Scientist: The target is the beta subunit of a C-deglycosylation enzyme from Micrococcales: MTFQGYMVQADSATTDGSTLRYIVRLPWYRSLPLSAVVVLAVEIDGREISGDLIRLEVNGGSYRIEDLAERWDDIWFVQDEATVAITDSTAAALHHAEITTVIDLRSPYILIGPERPLVTNTRSRQVFEIAQKVPTS

The starting nanobody, numbered sequentially rather than by an antibody scheme, is: EVQLVESGGGLVQAGGSLGLSCSASGLTSSRYFTGWYRQAPGKQREFVARIDDFGDTIYADTVKGRFTISRDNAKNTVYLQMNSLKPEDTAVYYCSSFGHGRPRYWGQGTLVTVSS

Co-folded model of the target and the binder:
Amino acid sequence: MTFQGYMVQADSATTDGSTLRYIVRLPWYRSLPLSAVVVLAVEIDGREISGDLIRLEVNGGSYRIEDLAERWDDIWFVQDEATVAITDSTAAALHHAEITTVIDLRSPYILIGPERPLVTNTRSRQVFEIAQKVPTS
Amino acid sequence: EVQLVESGGGLVQAGGSLGLSCSASGLTSSRYFTGWYRQAPGKQREFVARIDDFGDTIYADTVKGRFTISRDNAKNTVYLQMNSLKPEDTAVYYCSSFGHGRPRYWGQGTLVTVSS
């Protein structure tokens, strides 16, 4: 099973003018703790987005990548959708974008050598039409 | 209604062993996570061990090699075998059950006291 076509939900990008959001799924065959997410990286139209502008919204919380390492008891279930939220002002103004998302997972169960856990790398490139969220009264 | 009941807590001397049980009632699926957590007085609750929906286990570094989690699905019971106990293991031990689409459930806790 390839996770490149599964990880990022097509047609899921929205913006409210401040934050660009799109849906992602765990790129693994089984549920993992949030602490397994060791890389979350985003490029938009070839420009790398600074990590401090990127949040993963999951399980009712919003986390920077460095916040995830201690979250051993928060599970990202394979059935759940999470949201990547980007607070970059240029990105939040876009109507169209090519977004490349990278999620690396460190397995808590699989070793590929002495003290060397499996680390996956999943890269997905998705072209989005970005839905513009308009405030209603 | 899901209920989790821990049992097996007590007083034990350092170097000794103790087995905890977490019995579940009201669960309608066998595809869930069960974890053990502990809280010493004045400290934050900390993770001890978990058995996942695939039956794989993970342990906190402080208990690896000494504690073993296991599950008997026929009895809806998860066990924590604690060996080589240290005074630092003294805490109230809680089990928790959780899975996709279900709230997280907690037991009442069982006290483990390890004397030197």
């Amino acid at each position: 099973m390839t996770f490149q076509g599964y990880m990022v939900q097509a047609d899921s990008a929205t913006t409210d003018g401040s934050t660009l959001r799109y849906i992602v799924r765990l790129p693994w065959y089984r549920s993992l703790p949030l602490s397994a997410v060791v890389v979350l990286a985003v490029e938009i139209d070839g420009r790398e987005i600074s990590g401090d502008l990127i949040r993963l919204e999951v399980n009712g919380g919003s986390y920077r990548i460095e916040d995830l390492a201690e979250r051993w008891d928060d599970i990202w279930f394979v059935q759940d959708e999470a949201t990547v939220a980007i607070t970059d002002s240029t990105a939040a103004a876009l109507h169209h974008a090519e977004i490349t998302t990278v999620i690396d997972l460190r397995s808590p169960y699989i070793l590929i050598g002495p003290e060397r856990p499996l680390v996956t790398n999943t890269r997905s490139r998705q072209v989005f039409e970005i839905a513009q969220k308009v405030p209603t009264s | 209604e899901v209920q989790l009941v821990e049992s097996g807590g007590g007083l034990v001397q350092a170097g000794g062993s103790l087995g905890l049980s977490c019995s579940a009632s009201g669960l309608t699926s066998s595809r869930y996570f069960t974890g053990w957590y502990r809280q010493a007085p004045g400290k934050q609750r900390e993770f001890v061990a978990r058995i996942d929906d695939f039956g794989d286990t993970i342990y906190a570094d402080t208990v690896k090699g000494r504690f073993t989690i296991s599950r008997d699905n026929a009895k809806n019971t998860v066990y924590l075998q604690m060996n080589s106990l240290k005074p630092e293991d003294t805490a109230v031990y809680y089990c928790s059950s959780f899975g996709h689409g279900r709230p997280r459930y907690w037991g009442q806790g069982t006290l483990v006291t390890v004397s030197s």

Colleague: All structures and binding changes here are computed predictions, not laboratory measurements.

Scientist: Binder F33, in CDR1, rests against target S31, I75 and F77. Would the F33M variant bind better or worse than the starting baseline?

Colleague: Worse, by prediction. No reliable pose emerges, but flexible methionine may fill this spot less well than a flat, rigid ring.

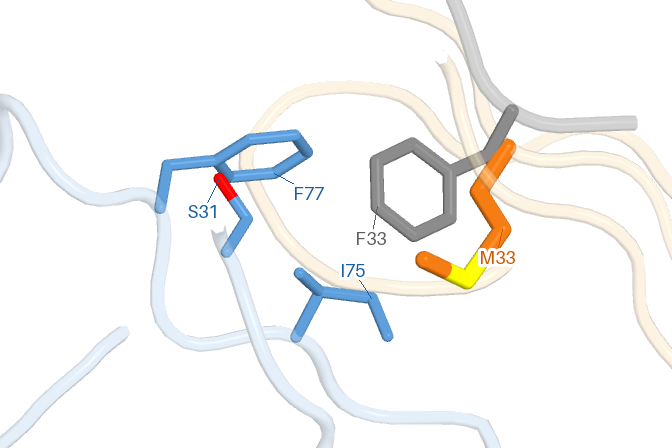
F33M is shown with the old side chain gray, the new one orange, and target S31, I75 and F77 blue. Throughout, dashed lines are the polar contacts of just the one model drawn; only those that persist from model to model count as bonds in the text.

Scientist: Binder D56, in CDR2, lies against target R30 and Y109 and forms a salt bridge with that arginine. What's the verdict on D56Y?

Colleague: Unfavorable: weaker predicted binding. The new contacts are uncertain, but neutral tyrosine cannot keep the salt bridge, which may contribute.

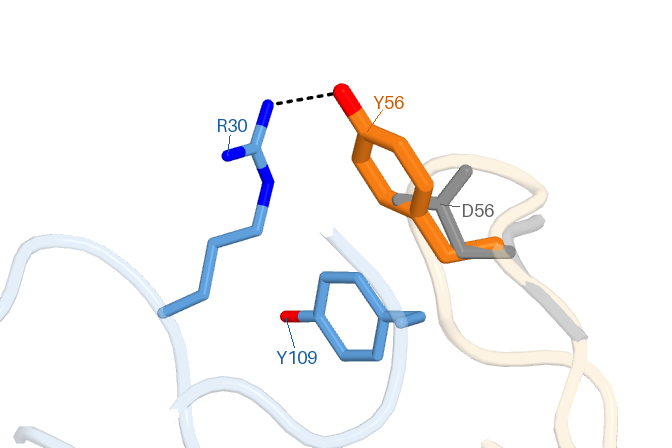
D56Y is shown with target R30 and Y109.

Scientist: Binder F54, in CDR2, sits against target Y29 and R30. Is F54V affinity-enhancing, affinity-reducing or neutral?

Colleague: Affinity-reducing, as modelled. Its placement is unclear, though short, branched valine probably cannot cover the surface that the ring does.

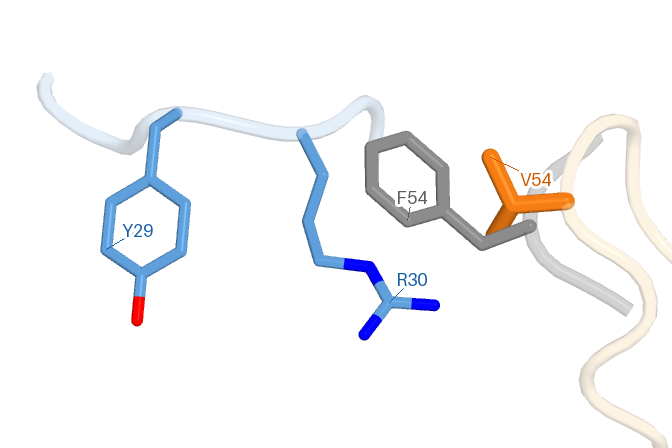
F54V is shown with target Y29 and R30.

Scientist: Binder F98, in CDR3, contacts target I75. Would you expect F98G to loosen the hold?

Colleague: Yes, it is predicted to loosen, with no dependable pose. Glycine removes the hydrophobic side chain and may also make the loop floppier.

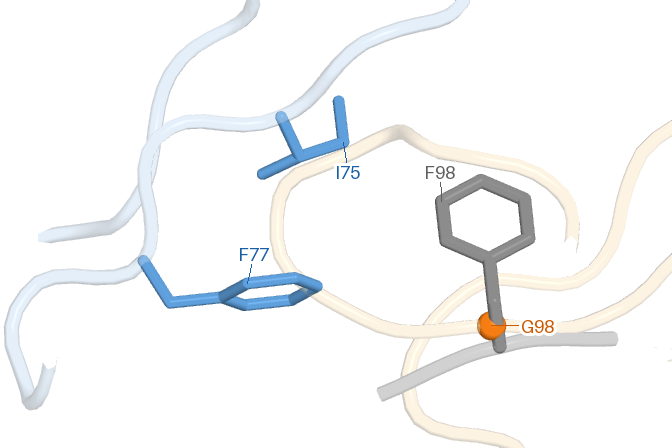
F98G is overlaid on the earlier design's pose, with target I75 and F77.

Scientist: Back at binder F54, beside target Y29 and R30, does F54D favor binding or disfavor it?

Colleague: The prediction disfavors it and leaves the pose unresolved. Aspartate could in principle pair with R30, but that apparently doesn't make up for losing the ring.

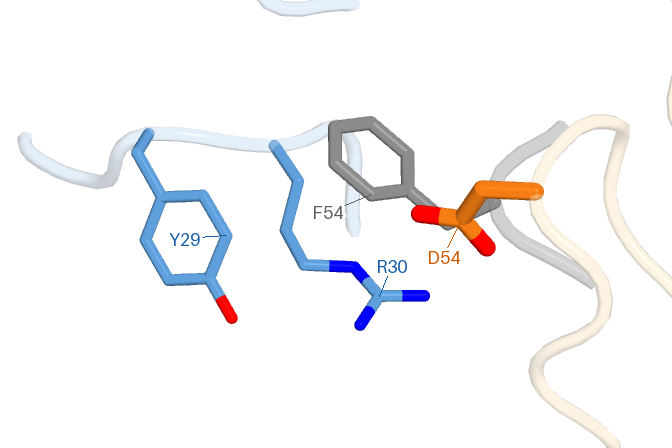
F54D is overlaid on the earlier design's pose, with target Y29 and R30.

Scientist: Binder T57, in CDR2, only grazes target Y109. Is T57L an improvement over the baseline?

Colleague: No, it's a predicted step backward. There is no trustworthy pose, and so slight an original contact doesn't explain the loss.

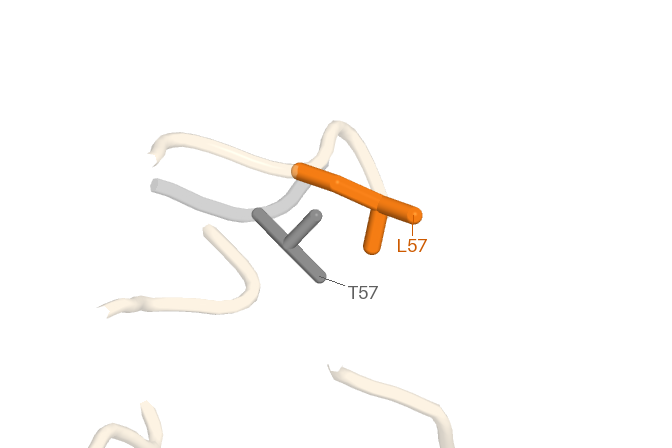
T57L is shown with no target residue close enough to draw.

Scientist: F98Y adds a hydroxyl to the binder ring that meets target I75. Would this variant bind better or worse?

Colleague: Worse than the baseline, as computed. Its contacts can't be assigned, but a polar hydroxyl may be costly to bury near a hydrophobic patch.

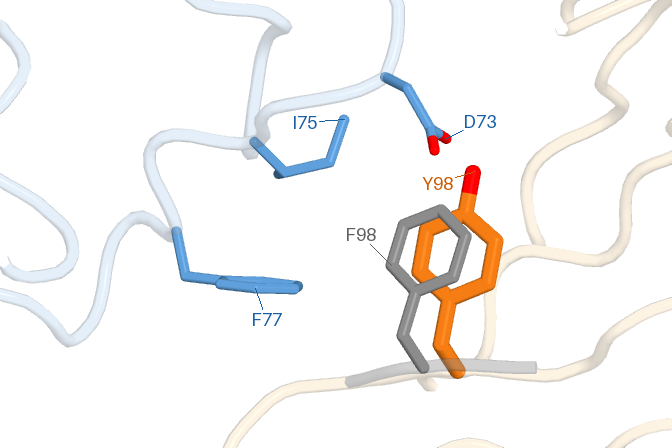
F98Y is shown with target D73, I75 and F77.

Scientist: D56E lengthens the binder's acidic side chain beside target R30 and Y109. What's the binding verdict?

Colleague: Unfavorable: binding is expected to weaken, and the geometry is uncertain. Since glutamate and tyrosine both lose, this position probably needs aspartate's short reach as well as its charge.

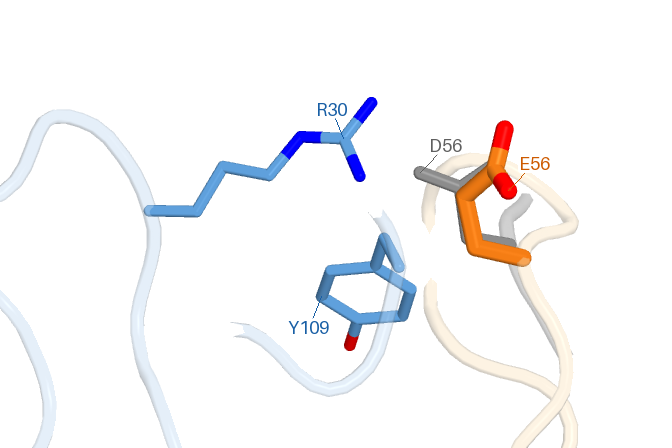
D56E is shown with target R30 and Y109.

Scientist: Binder G99, in CDR3, just brushes target F77. How would you categorize G99V for affinity?

Colleague: Strongly affinity-enhancing in the prediction, so it becomes the baseline. V99 still hardly meets F77, but its neighbors gain contacts: binder F98 now also presses against target D73 and F77, and the backbone of binder G101 hydrogen-bonds to target D80. Meanwhile, binder I58 loses contact with target P108 and Y109. Valine restricts backbone motion, so it plausibly holds CDR3 in a shape that fits the target.

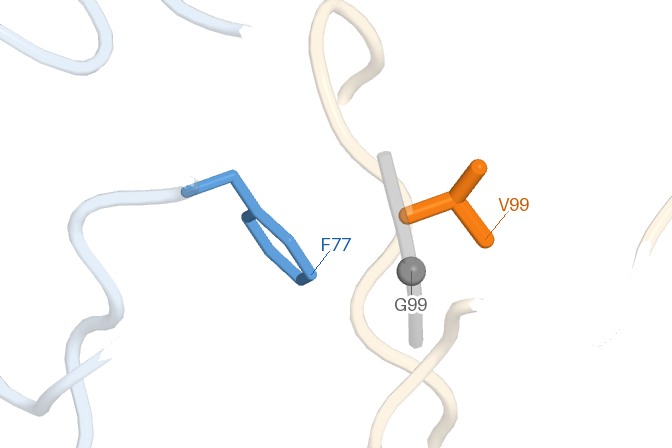
G99V is shown with target F77.

Scientist: Binder R31, in CDR1, lightly touches target F77 and Q79. With V99 in place, would R31H loosen the hold?

Colleague: Yes, the modelled hold loosens greatly. No clear pose results, and arginine's marginal contacts don't account for such a drop.

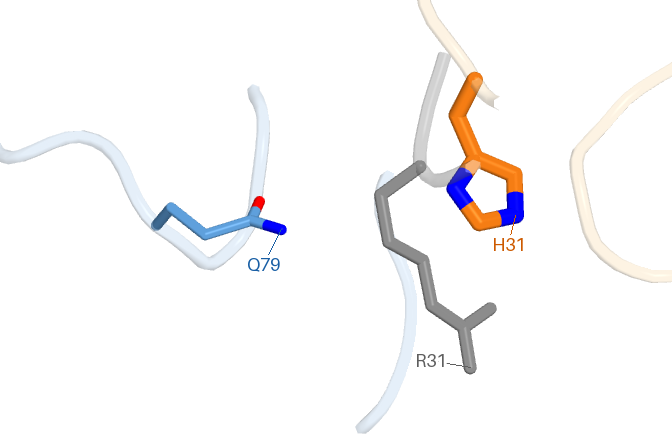
R31H is overlaid on the earlier design's pose, with target Q79.

Scientist: Binder F54 still lies against target Y29 and R30. Does F54D favor or disfavor binding on this baseline?

Colleague: It heavily disfavors predicted binding, again without a settled pose. Losing in both backgrounds supports the idea that the ring matters.

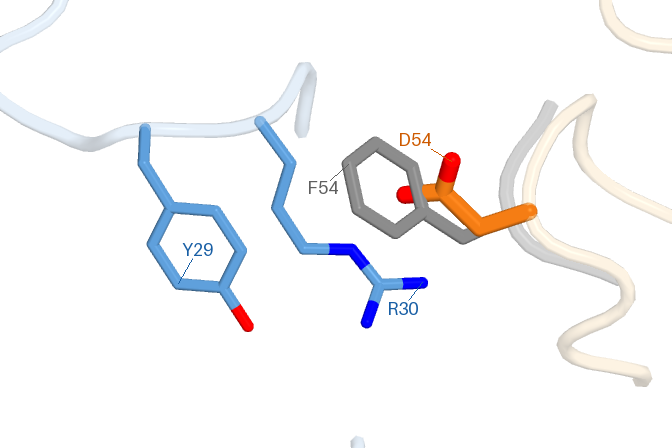
F54D is overlaid on the earlier design's pose, beside target Y29 and R30.

Scientist: Binder R50, in CDR2, hydrogen-bonds to the backbone of target W72 and forms a salt bridge with target D73. Is R50W an improvement?

Colleague: No, it's a large step backward in the prediction. Tryptophan can't be placed reliably, but it lacks the charge to pair with D73, and its bulk may crowd the site.

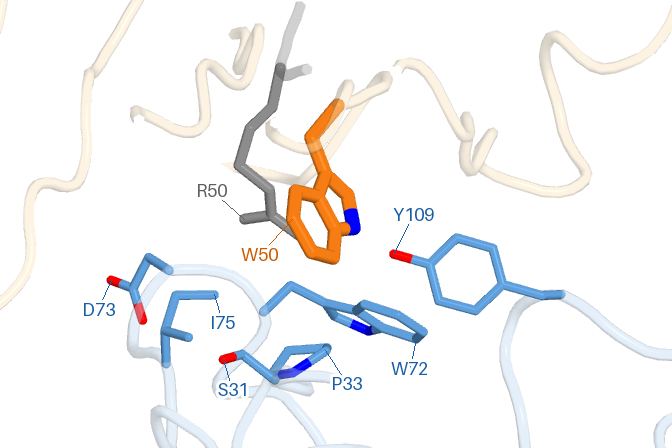
R50W is shown with target S31, P33, W72, D73, I75 and Y109.

Scientist: F54Y puts a hydroxyl on the binder ring facing target Y29 and R30. Would it bind better or worse than the baseline?

Colleague: Better, by prediction, and the mutation joins G99V in the baseline. Y54 keeps the same partners, while binder R104 loses its hydrogen bond to the backbone of target D73. Tyrosine preserves the ring that valine and aspartate lack, and its polar tip may suit these neighbors, but no new contact explains the gain.

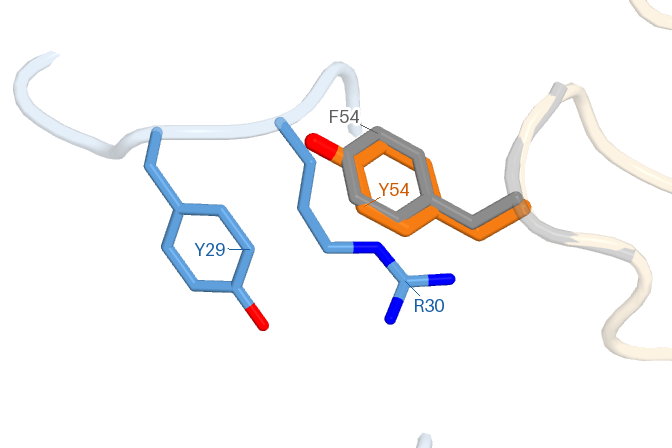
F54Y is shown with target Y29 and R30.

Scientist: Binder V99 only skims target F77. What's the verdict on V99G, restoring glycine while keeping Y54?

Colleague: Unfavorable: much weaker computed binding, with no convincing pose. Y54 doesn't make valine dispensable, which fits the proposed role of V99 in shaping the loop.

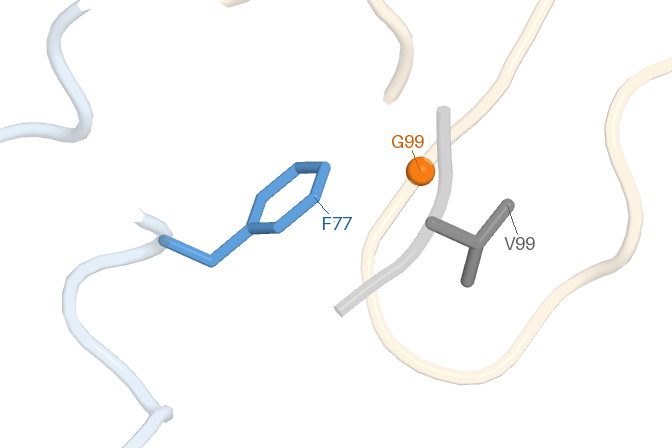
V99G is shown with target F77.

Scientist: Binder F33 still nestles against target S31, I75 and F77. Does F33N enhance affinity, reduce it or leave it alone?

Colleague: It sharply reduces predicted affinity. The arrangement is uncertain, but small, polar asparagine is probably a poor partner for I75 and F77.

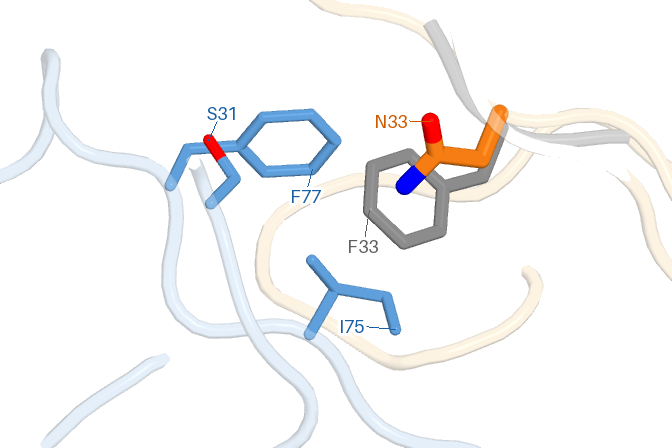
F33N is overlaid on the earlier design's pose, with target S31, I75 and F77.

Scientist: F33L offers those same target residues a hydrophobic leucine in place of the ring. Would you expect it to loosen the hold?

Colleague: Yes, the predicted hold is far looser, and the contacts are unresolved. With methionine and asparagine also losing, the site seems to need phenylalanine's size and flat shape, beyond hydrophobicity alone.

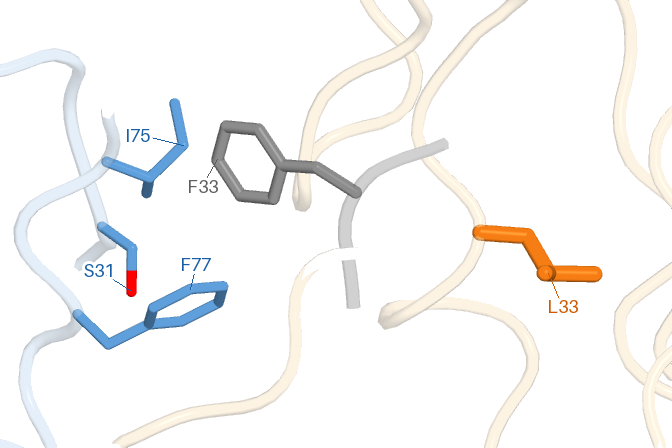
F33L is overlaid on the earlier design's pose, with target S31, I75 and F77.

Scientist: Which design comes out best overall?

Colleague: The one carrying F54Y and G99V. It is predicted to bind far better than the start, with moderate confidence in its interface. Its sequence is: EVQLVESGGGLVQAGGSLGLSCSASGLTSSRYFTGWYRQAPGKQREFVARIDDYGDTIYADTVKGRFTISRDNAKNTVYLQMNSLKPEDTAVYYCSSFVHGRPRYWGQGTLVTVSS

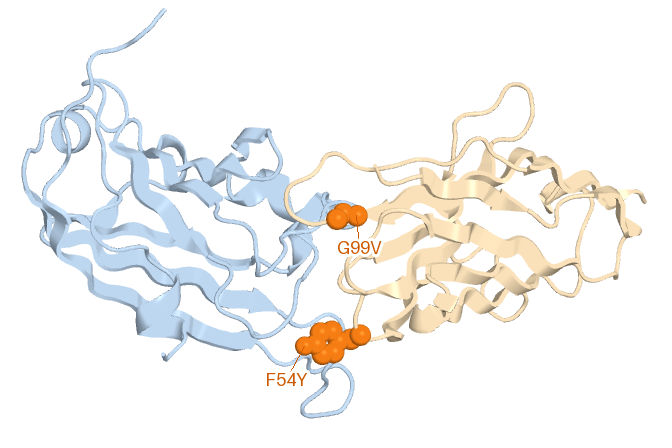
The whole final complex shows the target in pale blue and the binder in pale orange, with the F54Y and G99V side chains as orange spheres.

Scientist: So what does this target want from a binder?

Colleague: The predictions favor aromatic rings against its loops: binder F33 and F98 on target I75 and F77, and binder Y54 on target Y29 and R30. In the binder's framework, Y37 meets target D73 and F47 meets target W72, though no variant tests either.

Around those rings, they favor matched charges and hydrogen bonds. Binder D52 and D56 pair with target R30, binder R50 and R104 pair with target D73, and binder H100 and the G101 backbone hydrogen-bond to target D80. At binder position 99 they prefer valine to glycine, probably for loop shape.

They argue against removing the binder's rings at 33, 54 or 98, lengthening D56, or trading R50 for tryptophan. Even lightly engaged R31 and T57 fare better than their tested replacements. And similar side chains need judging site by site: changing phenylalanine to tyrosine helps predicted binding at 54 but hurts it at 98.